# An antibody Fv against limonene-1,2-epoxide hydrolase

The surface of limonene-1,2-epoxide hydrolase covered by this antibody Fv comprised two helical stretches, portions of neighbouring strands and several loops. It presented aromatic and aliphatic side chains, polar amides and accessible backbone. Every structure and outcome described here was computed by a predictive model, and no binding was measured.

Target sequence: MSLIEAFNANDLDAITDHFTDTSVYHNIPMEAVTGAAAIREALNGFLGMSTAIDWVLVHIAEGEDGAVLTERVDRFEINGKWLELPVMGTFEVSGGKIQAWRDYFDLNQFQSQLA

Starting Fv: VH: QVQLVQSGAEVKKTGSSVKVSCKASGYSLLSSRIHWVRQAPGQALEWMGHFFFRKGEAKYNDKFKGRVTLTVDRSMSTAYMELSSLRSEDTAMYYCKTEHDGIDYWGQGTMVTVSS VL: DIVMTQSPDSLAVSLGERATINCKSSQSLLNKFIGLDVLTWYQQKPGQPPKLLIYWASIRASGVPDRFSGSGSGTDFTLTISSLQAEDVAVYYCQNEKNPPLTFGQGTKVEIK

Computed backbone of the complex, before any changes:
Amino acid sequence: MSLIEAFNANDLDAITDHFTDTSVYHNIPMEAVTGAAAIREALNGFLGMSTAIDWVLVHIAEGEDGAVLTERVDRFEINGKWLELPVMGTFEVSGGKIQAWRDYFDLNQFQSQLA
Amino acid sequence: QVQLVQSGAEVKKTGSSVKVSCKASGYSLLSSRIHWVRQAPGQALEWMGHFFFRKGEAKYNDKFKGRVTLTVDRSMSTAYMELSSLRSEDTAMYYCKTEHDGIDYWGQGTMVTVSS
Amino acid sequence: DIVMTQSPDSLAVSLGERATINCKSSQSLLNKFIGLDVLTWYQQKPGQPPKLLIYWASIRASGVPDRFSGSGSGTDFTLTISSLQAEDVAVYYCQNEKNPPLTFGQGTKVEIK
Repeated sequence: MSLIEAFNANDLDAITDHFTDTSVYHNIPMEAVTGAAAIREALNGFLGMSTAIDWVLVHIAEGEDGAVLTERVDRFEINGKWLELPVMGTFEVSGGKIQAWRDYFDLNQFQSQLA
Repeated sequence: QVQLVQSGAEVKKTGSSVKVSCKASGYSLLSSRIHWVRQAPGQALEWMGHFFFRKGEAKYNDKFKGRVTLTVDRSMSTAYMELSSLRSEDTAMYYCKTEHDGIDYWGQGTMVTVSS
Repeated sequence: DIVMTQSPDSLAVSLGERATINCKSSQSLLNKFIGLDVLTWYQQKPGQPPKLLIYWASIRASGVPDRFSGSGSGTDFTLTISSLQAEDVAVYYCQNEKNPPLTFGQGTKVEIK
């Protein structure tokens, strides 16, 4: 199950299976989170608030060094309201696991929709 | 208009079960989450659990040790909360709640009285 | 479980004066994925369901008067009523909405002095 499919299924176990104890997940406007256990804890709170997740892949490319670059529109429903966030994400993959994941987006655009 | 209408008051004996209904109108249940909250007379609010309609899954407060079952009937647009093995301390007002379009909507409450 | 502790248990305030209610959580309510504190405030009058006042620690719900404000972060939060009105006599609850169980504080009763 791909990472996007796992998010869209709101499946915390499937999402967590993509990471190791040294993986770094970084929403760039915020603090980075290291390790599958810490990543799981942060996502558990988010998934508990989201009644639906619909992350849409717009473009995907692989760099010469094997990094995966994505352009997405991350849609999710919180408190009965659909939010929509354009995101650029970079994934560094090793051994079939994500070692680093960085998501770039406008924090104000995200947080203002929550109000 | 979003509206949650609950079933009427119940009087139950210890050891029995109660099933409270919460009928929703004015919005799609598929896009929502129904919470159940209770309040004993003169006491604080207590979260019992919630049901995610889209996922068809529930999360429970472990304090109730599996005595709570949350279900839905999609054809009737109705959520249910069943509390089994009733005790006198389960005497409380039981509320259902949902969030829609950034606003909280609460049912009117169902008083459940448990006596020996 | 995250334990929510409110202070004081009751508060008497003169009309037009400021009322301040504190809420402490046993764990940080900051969700690191969204960068916000997931703390909610409710008002409850006798015989009525609770009414949402503040969500995400500081965002006023639709239709809630400007005299209500929320502040704080991490484990320490405050609800402020800047100029108490007669209709604000109620019990106020904070709630953890970060992770289940979504626990409530014990409540703070606000009365007119």

Numbering is sequential along each chain and follows no antibody scheme. Binder residues are marked VH or VL, and unmarked residues belong to the target.

## Design 1

Per the model, binding after VH p.Arg33Leu/VH p.Phe52Tyr/VL p.Val38Ile moved downward relative to the starting Fv. Neither Fv could be placed reliably on the target, so no contacts explained the decline. The mutations were dropped.

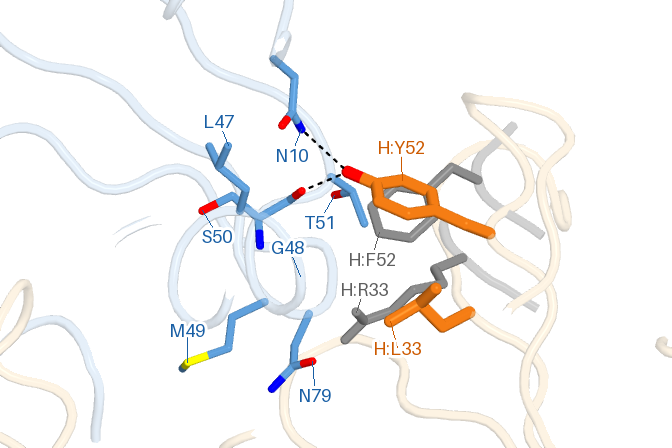
VH p.Phe52Tyr/VH p.Arg33Leu near Asn10, Met49 and Thr51, with old side chains gray, new ones orange and target residues blue. Dashes in these pictures mark polar contacts in a single prediction; some don't hold up in repeat predictions, and the text doesn't count them.

## Design 2

Carrying VH p.Arg33Ile/VL p.Asn31Asp, the binder was predicted to attach far more firmly than the starting Fv. A defined pose emerged, with VH Ile33 of CDR-H1 resting against Thr51 and VL Asp31 of CDR-L1 grazing Gly45, Phe46 and Met49. A compact hydrocarbon may have suited the threonine better than a long, charged arginine, although this comparison could not divide the credit. Both mutations were kept.

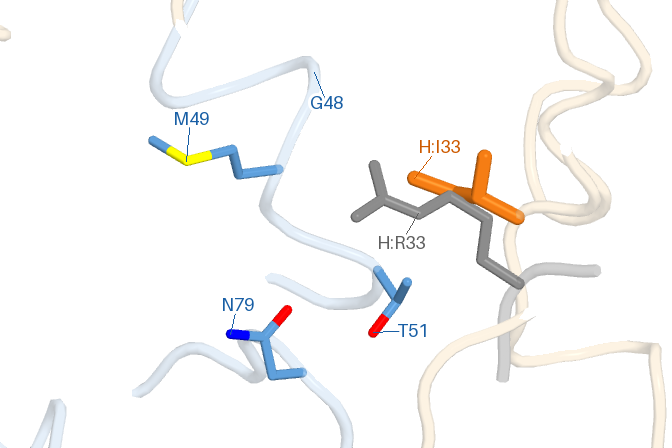
VH p.Arg33Ile beside Gly48, Met49, Thr51 and Asn79.

## Design 3

With VL p.Lys32Tyr, the binder was greatly improved in predicted binding over the best design so far. The CDR-L1 lysine had only brushed Met30 and Val33. The tyrosine lay against Tyr25, Asn27, Met30, Glu31, Val33 and Ala42, and hydrogen-bonded to the backbone of Asn27 and Glu31. Its broad ring and polar tip appeared to match a site offering both packing surface and free backbone groups.

Nearby, VL Phe33 moved from Tyr25 and Leu43 to Trp55 and Phe76, and VL Asp31 gained a hydrogen bond to the Phe46 backbone. The mutation was carried forward.

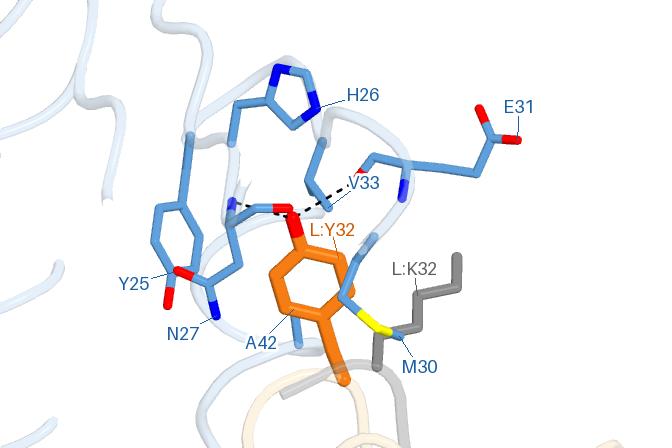
VL p.Lys32Tyr among Tyr25, Asn27, Met30, Glu31, Val33 and Ala42.

## Design 4

Next to the best design so far, the VH p.His100Tyr variant was predicted to bind about equally well. In CDR-H3, a glancing contact with Asn79 and Gly80 became packing against Gly80. Having no side chain, glycine probably offered the larger ring little to bury. Histidine was retained.

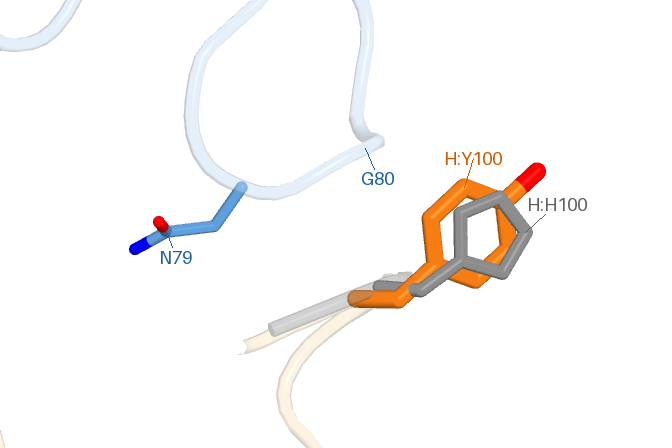
VH p.His100Tyr beside Asn79 and Gly80.

## Design 5

After VL p.Leu36His, modelled binding fell far below that of the best design so far. The CDR-L1 leucine had leaned on Gln111 and Leu114 in the target's last helix, whereas histidine found no lasting contact. VL Tyr32 also lost its packing with Tyr25 and its bond to the Asn27 backbone. The polar ring seemed a poor substitute for an aliphatic group, with effects that spread along the loop. Leucine stayed.

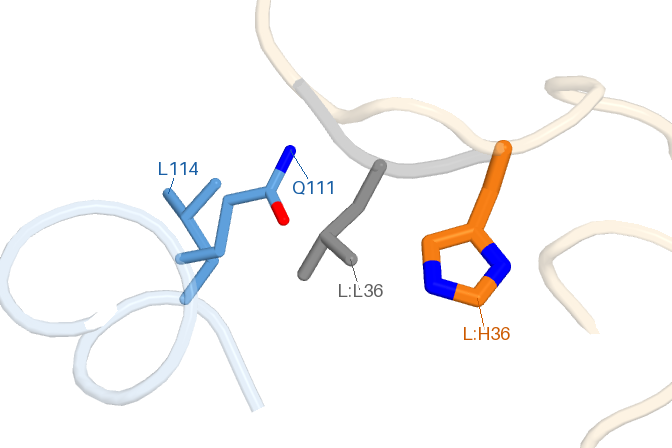
VL p.Leu36His beside Gln111 and Leu114.

## Design 6

Carrying VH p.Glu99Thr/VH p.His100Tyr/VL p.Phe33Met, the binder was expected to attach more firmly than the best design so far. VH Thr99 kept the glutamate's packing against Asn79 but not its hydrogen bond, and VH Tyr100 settled on Gly80. VL Met33 still met Phe46 and Phe76 but exchanged Trp55 for Leu43; a flexible chain may have fitted this hydrophobic cluster more easily than a rigid ring.

Elsewhere, VH Ile33 reached Met49, VL Leu30 reached Met30, and VL Asp31 traded its bond to Phe46 for packing. The tyrosine alone had made little difference, which pointed toward the other two mutations without separating them. All three were kept.

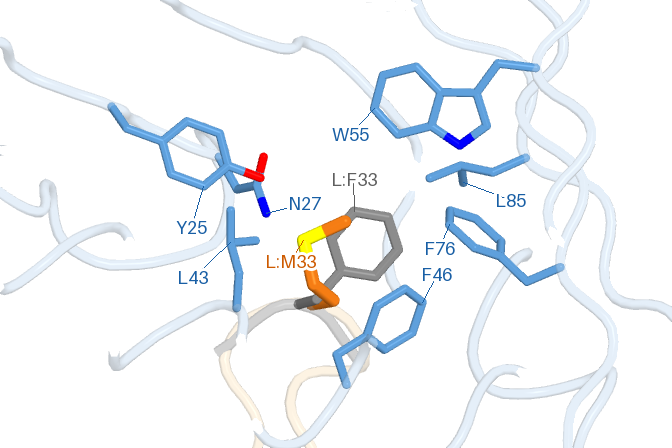
VL p.Phe33Met among Leu43, Phe46, Trp55 and Phe76.

## Design 7

With VL p.Asp31Gly/VL p.Tyr32Ala, the binder was severely impaired in predicted binding relative to the best design so far. Glycine lost hold of Phe46, and alanine retained only Ala42 among the tyrosine's partners, with neither hydrogen bond. VL Met33 also left Phe76. Shortening both side chains presumably removed an anchor of CDR-L1, though their separate costs were unknown. Both mutations were discarded.

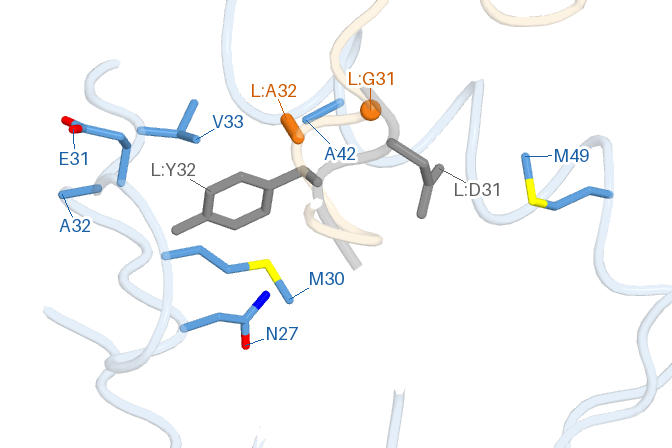
VL p.Asp31Gly/VL p.Tyr32Ala near Asn27, Met30, Glu31, Ala42 and Met49.

## Design 8

Next to the best design so far, the VH p.Ile33Arg revertant bound worse in the model. Arginine hydrogen-bonded to the backbone of Gly48 and Met49, but the isoleucine's packing against Met49 and Thr51 disappeared, and VH Phe52 came away from Gly48 and Ser50. Close nonpolar fit was apparently worth more here than the new polar bonds. Isoleucine stayed.

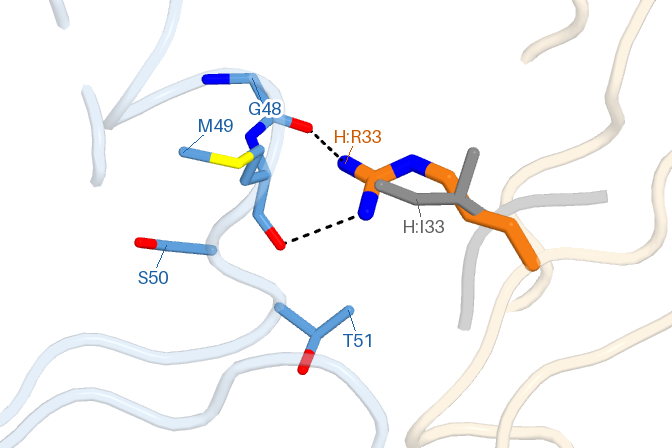
VH p.Ile33Arg beside Gly48, Met49, Ser50 and Thr51.

## Design 9

Per the model, binding after VH p.Tyr100His moved neither clearly up nor down from the best design so far. Histidine again only skimmed Asn79 and Gly80, and VL Asp31 lost its packing with Phe46. As in design 4, the ring's contact with Gly80 seemed to count for little. Tyrosine remained.

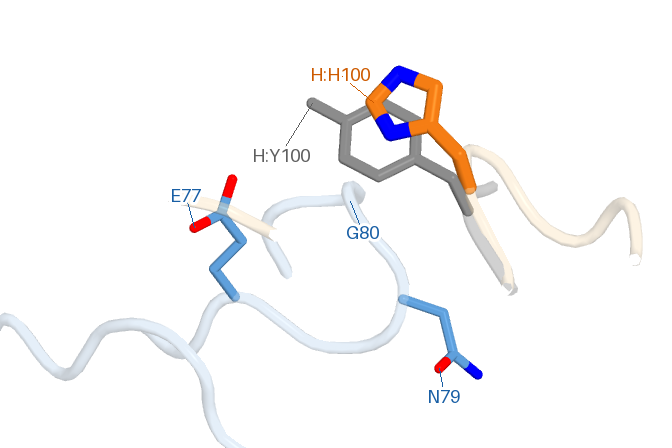
VH p.Tyr100His beside Glu77, Asn79 and Gly80.

## Design 10

Carrying VL p.Asp31Asn, the binder was predicted to attach less firmly than the best design so far. Packing against Phe46 loosened to marginal contact with Gly45, Phe46 and Met49, while VL Met33 shifted from Phe76 to Tyr25. A new backbone bond between VH Gly102 and Asn79 did not compensate. Because aspartate and asparagine are nearly the same size, the carboxylate's charge or hydrogen-bonding pattern probably helped to seat the loop. Aspartate was retained.

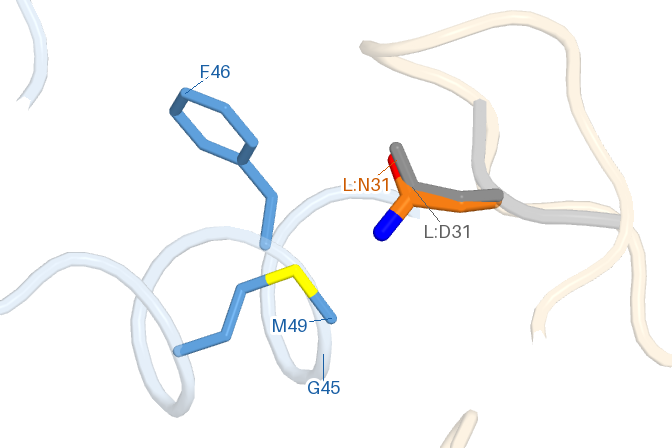
VL p.Asp31Asn beside Gly45, Phe46 and Met49.

## Design 11

With VH p.Gly102Asn/VL p.Ile34Ala/VL p.Gly35Asn, the binder was essentially unchanged in predicted binding from the best design so far. VH Asn102 hydrogen-bonded to Asn79, which glycine had merely grazed, and to the backbone of Leu114 and Ala115. VL Ala34 kept Phe46 but lost Phe110, VL Asn35 added packing with Met30 and Leu107, and both preserved their backbone bonds to Gln111. Gains may have offset losses, which included the contact of VH Ile33 with Met49. None was adopted.

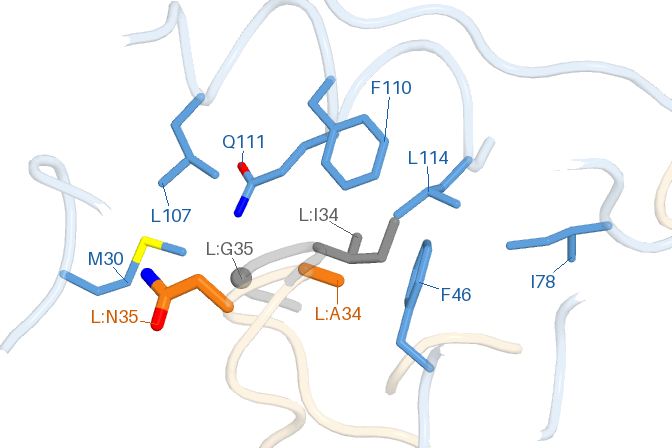
VL p.Ile34Ala/VL p.Gly35Asn among Met30, Phe46, Leu107, Phe110 and Gln111.

## Design 12

The variant with VL p.Gly35Asn alone was computed to bind about as well as the best design so far. Asparagine again reached Met30 and Leu107 and kept the backbone bond to Gln111. However, VL Leu30 left Met30 and VL Asn99 lost its bond to Gly45, suggesting an exchange of contacts without net benefit. Glycine stayed.

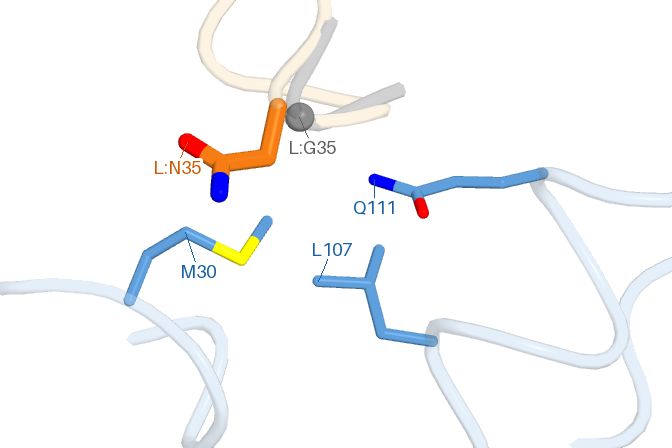
VL p.Gly35Asn beside Met30, Leu107 and Gln111.

## Design 13

After VH p.Ile34Met, modelled binding stayed roughly level with the best design so far. Neither residue at this CDR-H1 position engaged the target consistently, and the accompanying loss of contact between VH Phe52 and Gly48 appeared tolerable. The mutation was not kept.

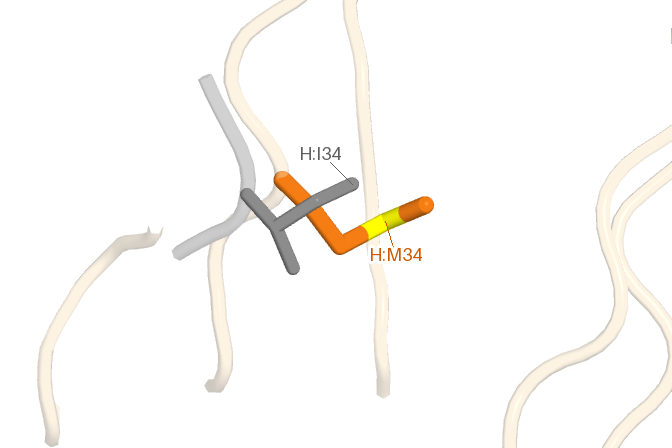
VH p.Ile34Met, with no target residue near enough to be drawn.

## Design 14

Carrying VH p.Tyr100Leu, the binder was expected to attach about as firmly as the best design so far. Leucine gave up the packing on Gly80 and only brushed that residue and Asn79. Histidine, tyrosine and leucine had thus fared alike, implying a permissive position. Tyrosine remained.

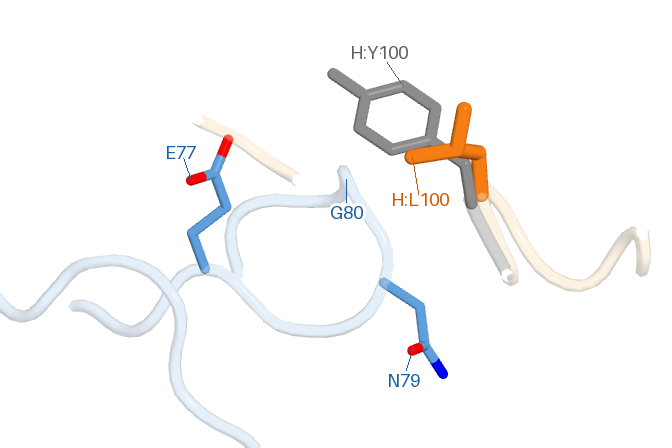
VH p.Tyr100Leu beside Glu77, Asn79 and Gly80.

## Design 15

With VH p.Ser32Thr/VH p.Gly102Asn/VL p.Ile34Ala, predicted binding was little changed from the best design so far. VH Thr32, like the serine, scarcely reached Thr51, and VH Asn102 bonded to the Ala115 backbone. VL Ala34 again lost Phe110 while holding Phe46 and Gln111. Either that loss mattered little or it was balanced by gains, including hydrogen bonds from the VH Ser31 backbone to Thr51 and Gly80. The mutations were set aside.

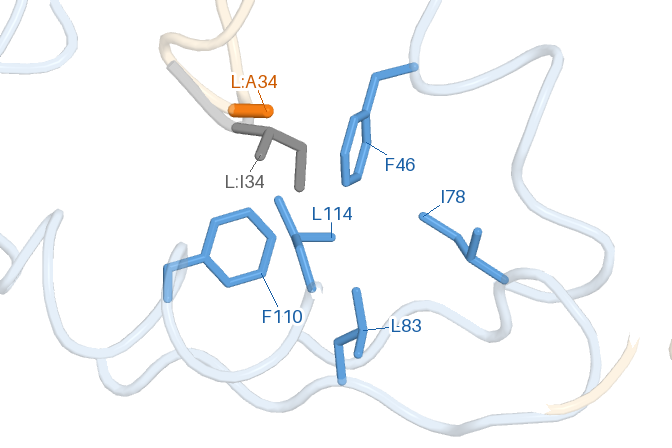
VL p.Ile34Ala among Phe46, Ile78, Leu83, Phe110 and Leu114.

## Design 16

Next to the best design so far, the VH p.Asp101Ala variant bound about equally well in the model. This CDR-H3 position held Asn79 through a hydrogen bond between the two backbones, which alanine preserved. The carboxylate therefore seemed dispensable, but the mutation was not adopted.

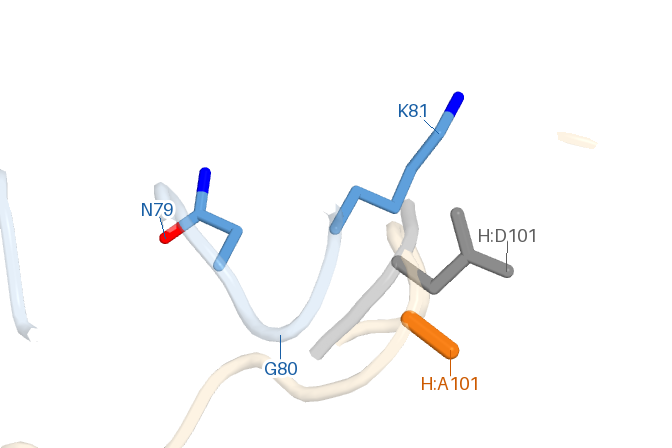
VH p.Asp101Ala beside Asn79, Gly80 and Lys81.

## Design 17

Per the model, binding after VH p.Gly102Asn/VH p.Asp104Glu/VL p.Asn99Ile hardly moved from the best design so far. VH Asn102 bonded to the Leu114 backbone, and neither acid at VH position 104 made a stable contact. In CDR-L3, VL Ile99 forfeited hydrogen bonds to Asn44 and the Gly45 backbone, leaving only a light touch on Asn44. These effects were either small or mutually cancelling, and the mutations were dropped.

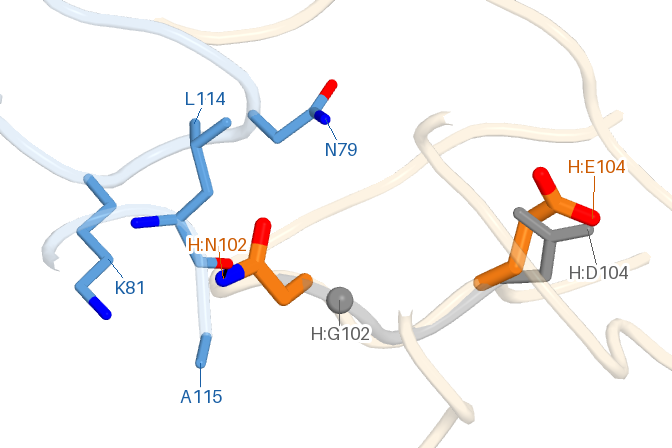
VH p.Gly102Asn/VH p.Asp104Glu near Asn79, Lys81, Leu114 and Ala115.

## What the target asked of a binder

The best design overall was design 6, with a confidently modelled interface and far better predicted binding than the starting Fv. It carried VH p.Arg33Ile/VH p.Glu99Thr/VH p.His100Tyr and VL p.Asn31Asp/VL p.Lys32Tyr/VL p.Phe33Met.

Final Fv: VH: QVQLVQSGAEVKKTGSSVKVSCKASGYSLLSSIIHWVRQAPGQALEWMGHFFFRKGEAKYNDKFKGRVTLTVDRSMSTAYMELSSLRSEDTAMYYCKTTYDGIDYWGQGTMVTVSS VL: DIVMTQSPDSLAVSLGERATINCKSSQSLLDYMIGLDVLTWYQQKPGQPPKLLIYWASIRASGVPDRFSGSGSGTDFTLTISSLQAEDVAVYYCQNEKNPPLTFGQGTKVEIK

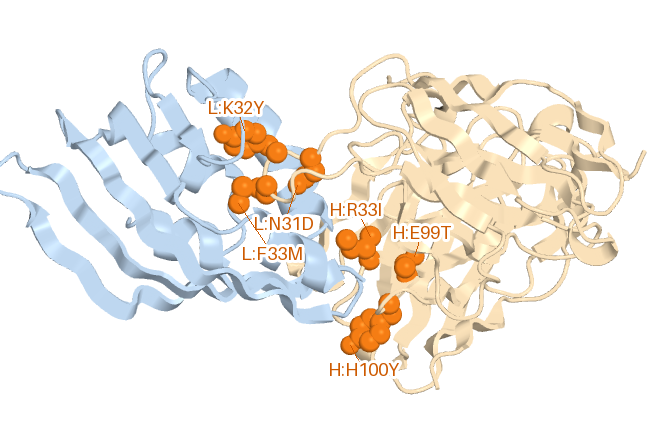
The final complex, with the target pale blue, the binder pale orange and side chains that differ from the start shown as orange spheres.

The predictions favored an interface built around CDR-L1. They preferred aspartate at VL 31 against Phe46, tyrosine at VL 32 to combine packing with bonds to the Asn27 and Glu31 backbone, and aliphatic leucine at VL 36 beside Gln111. Methionine at VL 33 fitted among Leu43, Phe46 and Phe76, although its contribution was never isolated. In CDR-H1, they favored isoleucine at VH 33 against Met49 and Thr51. Leucine there appeared only in an unsuccessful combination, so other hydrophobic residues could not be assumed to serve.

Around these positions, VH Phe52 covered Gly48, Ser50 and Thr51, VL Trp56 lay on Met49 and Leu114, and binder backbone groups held Gln111 and Asn79. VH 100 and VH 101 tolerated every side chain tried.

The changes the predictions argued against were arginine at VH 33, asparagine at VL 31, lysine at VL 32, histidine at VL 36, and the joint truncation of VL 31 and VL 32. Added contacts from VH 102 or VL 35 brought no clear gain in the designs tried, so the predictions favored preserving the close fit of CDR-L1 and VH Ile33 over accumulating further contacts.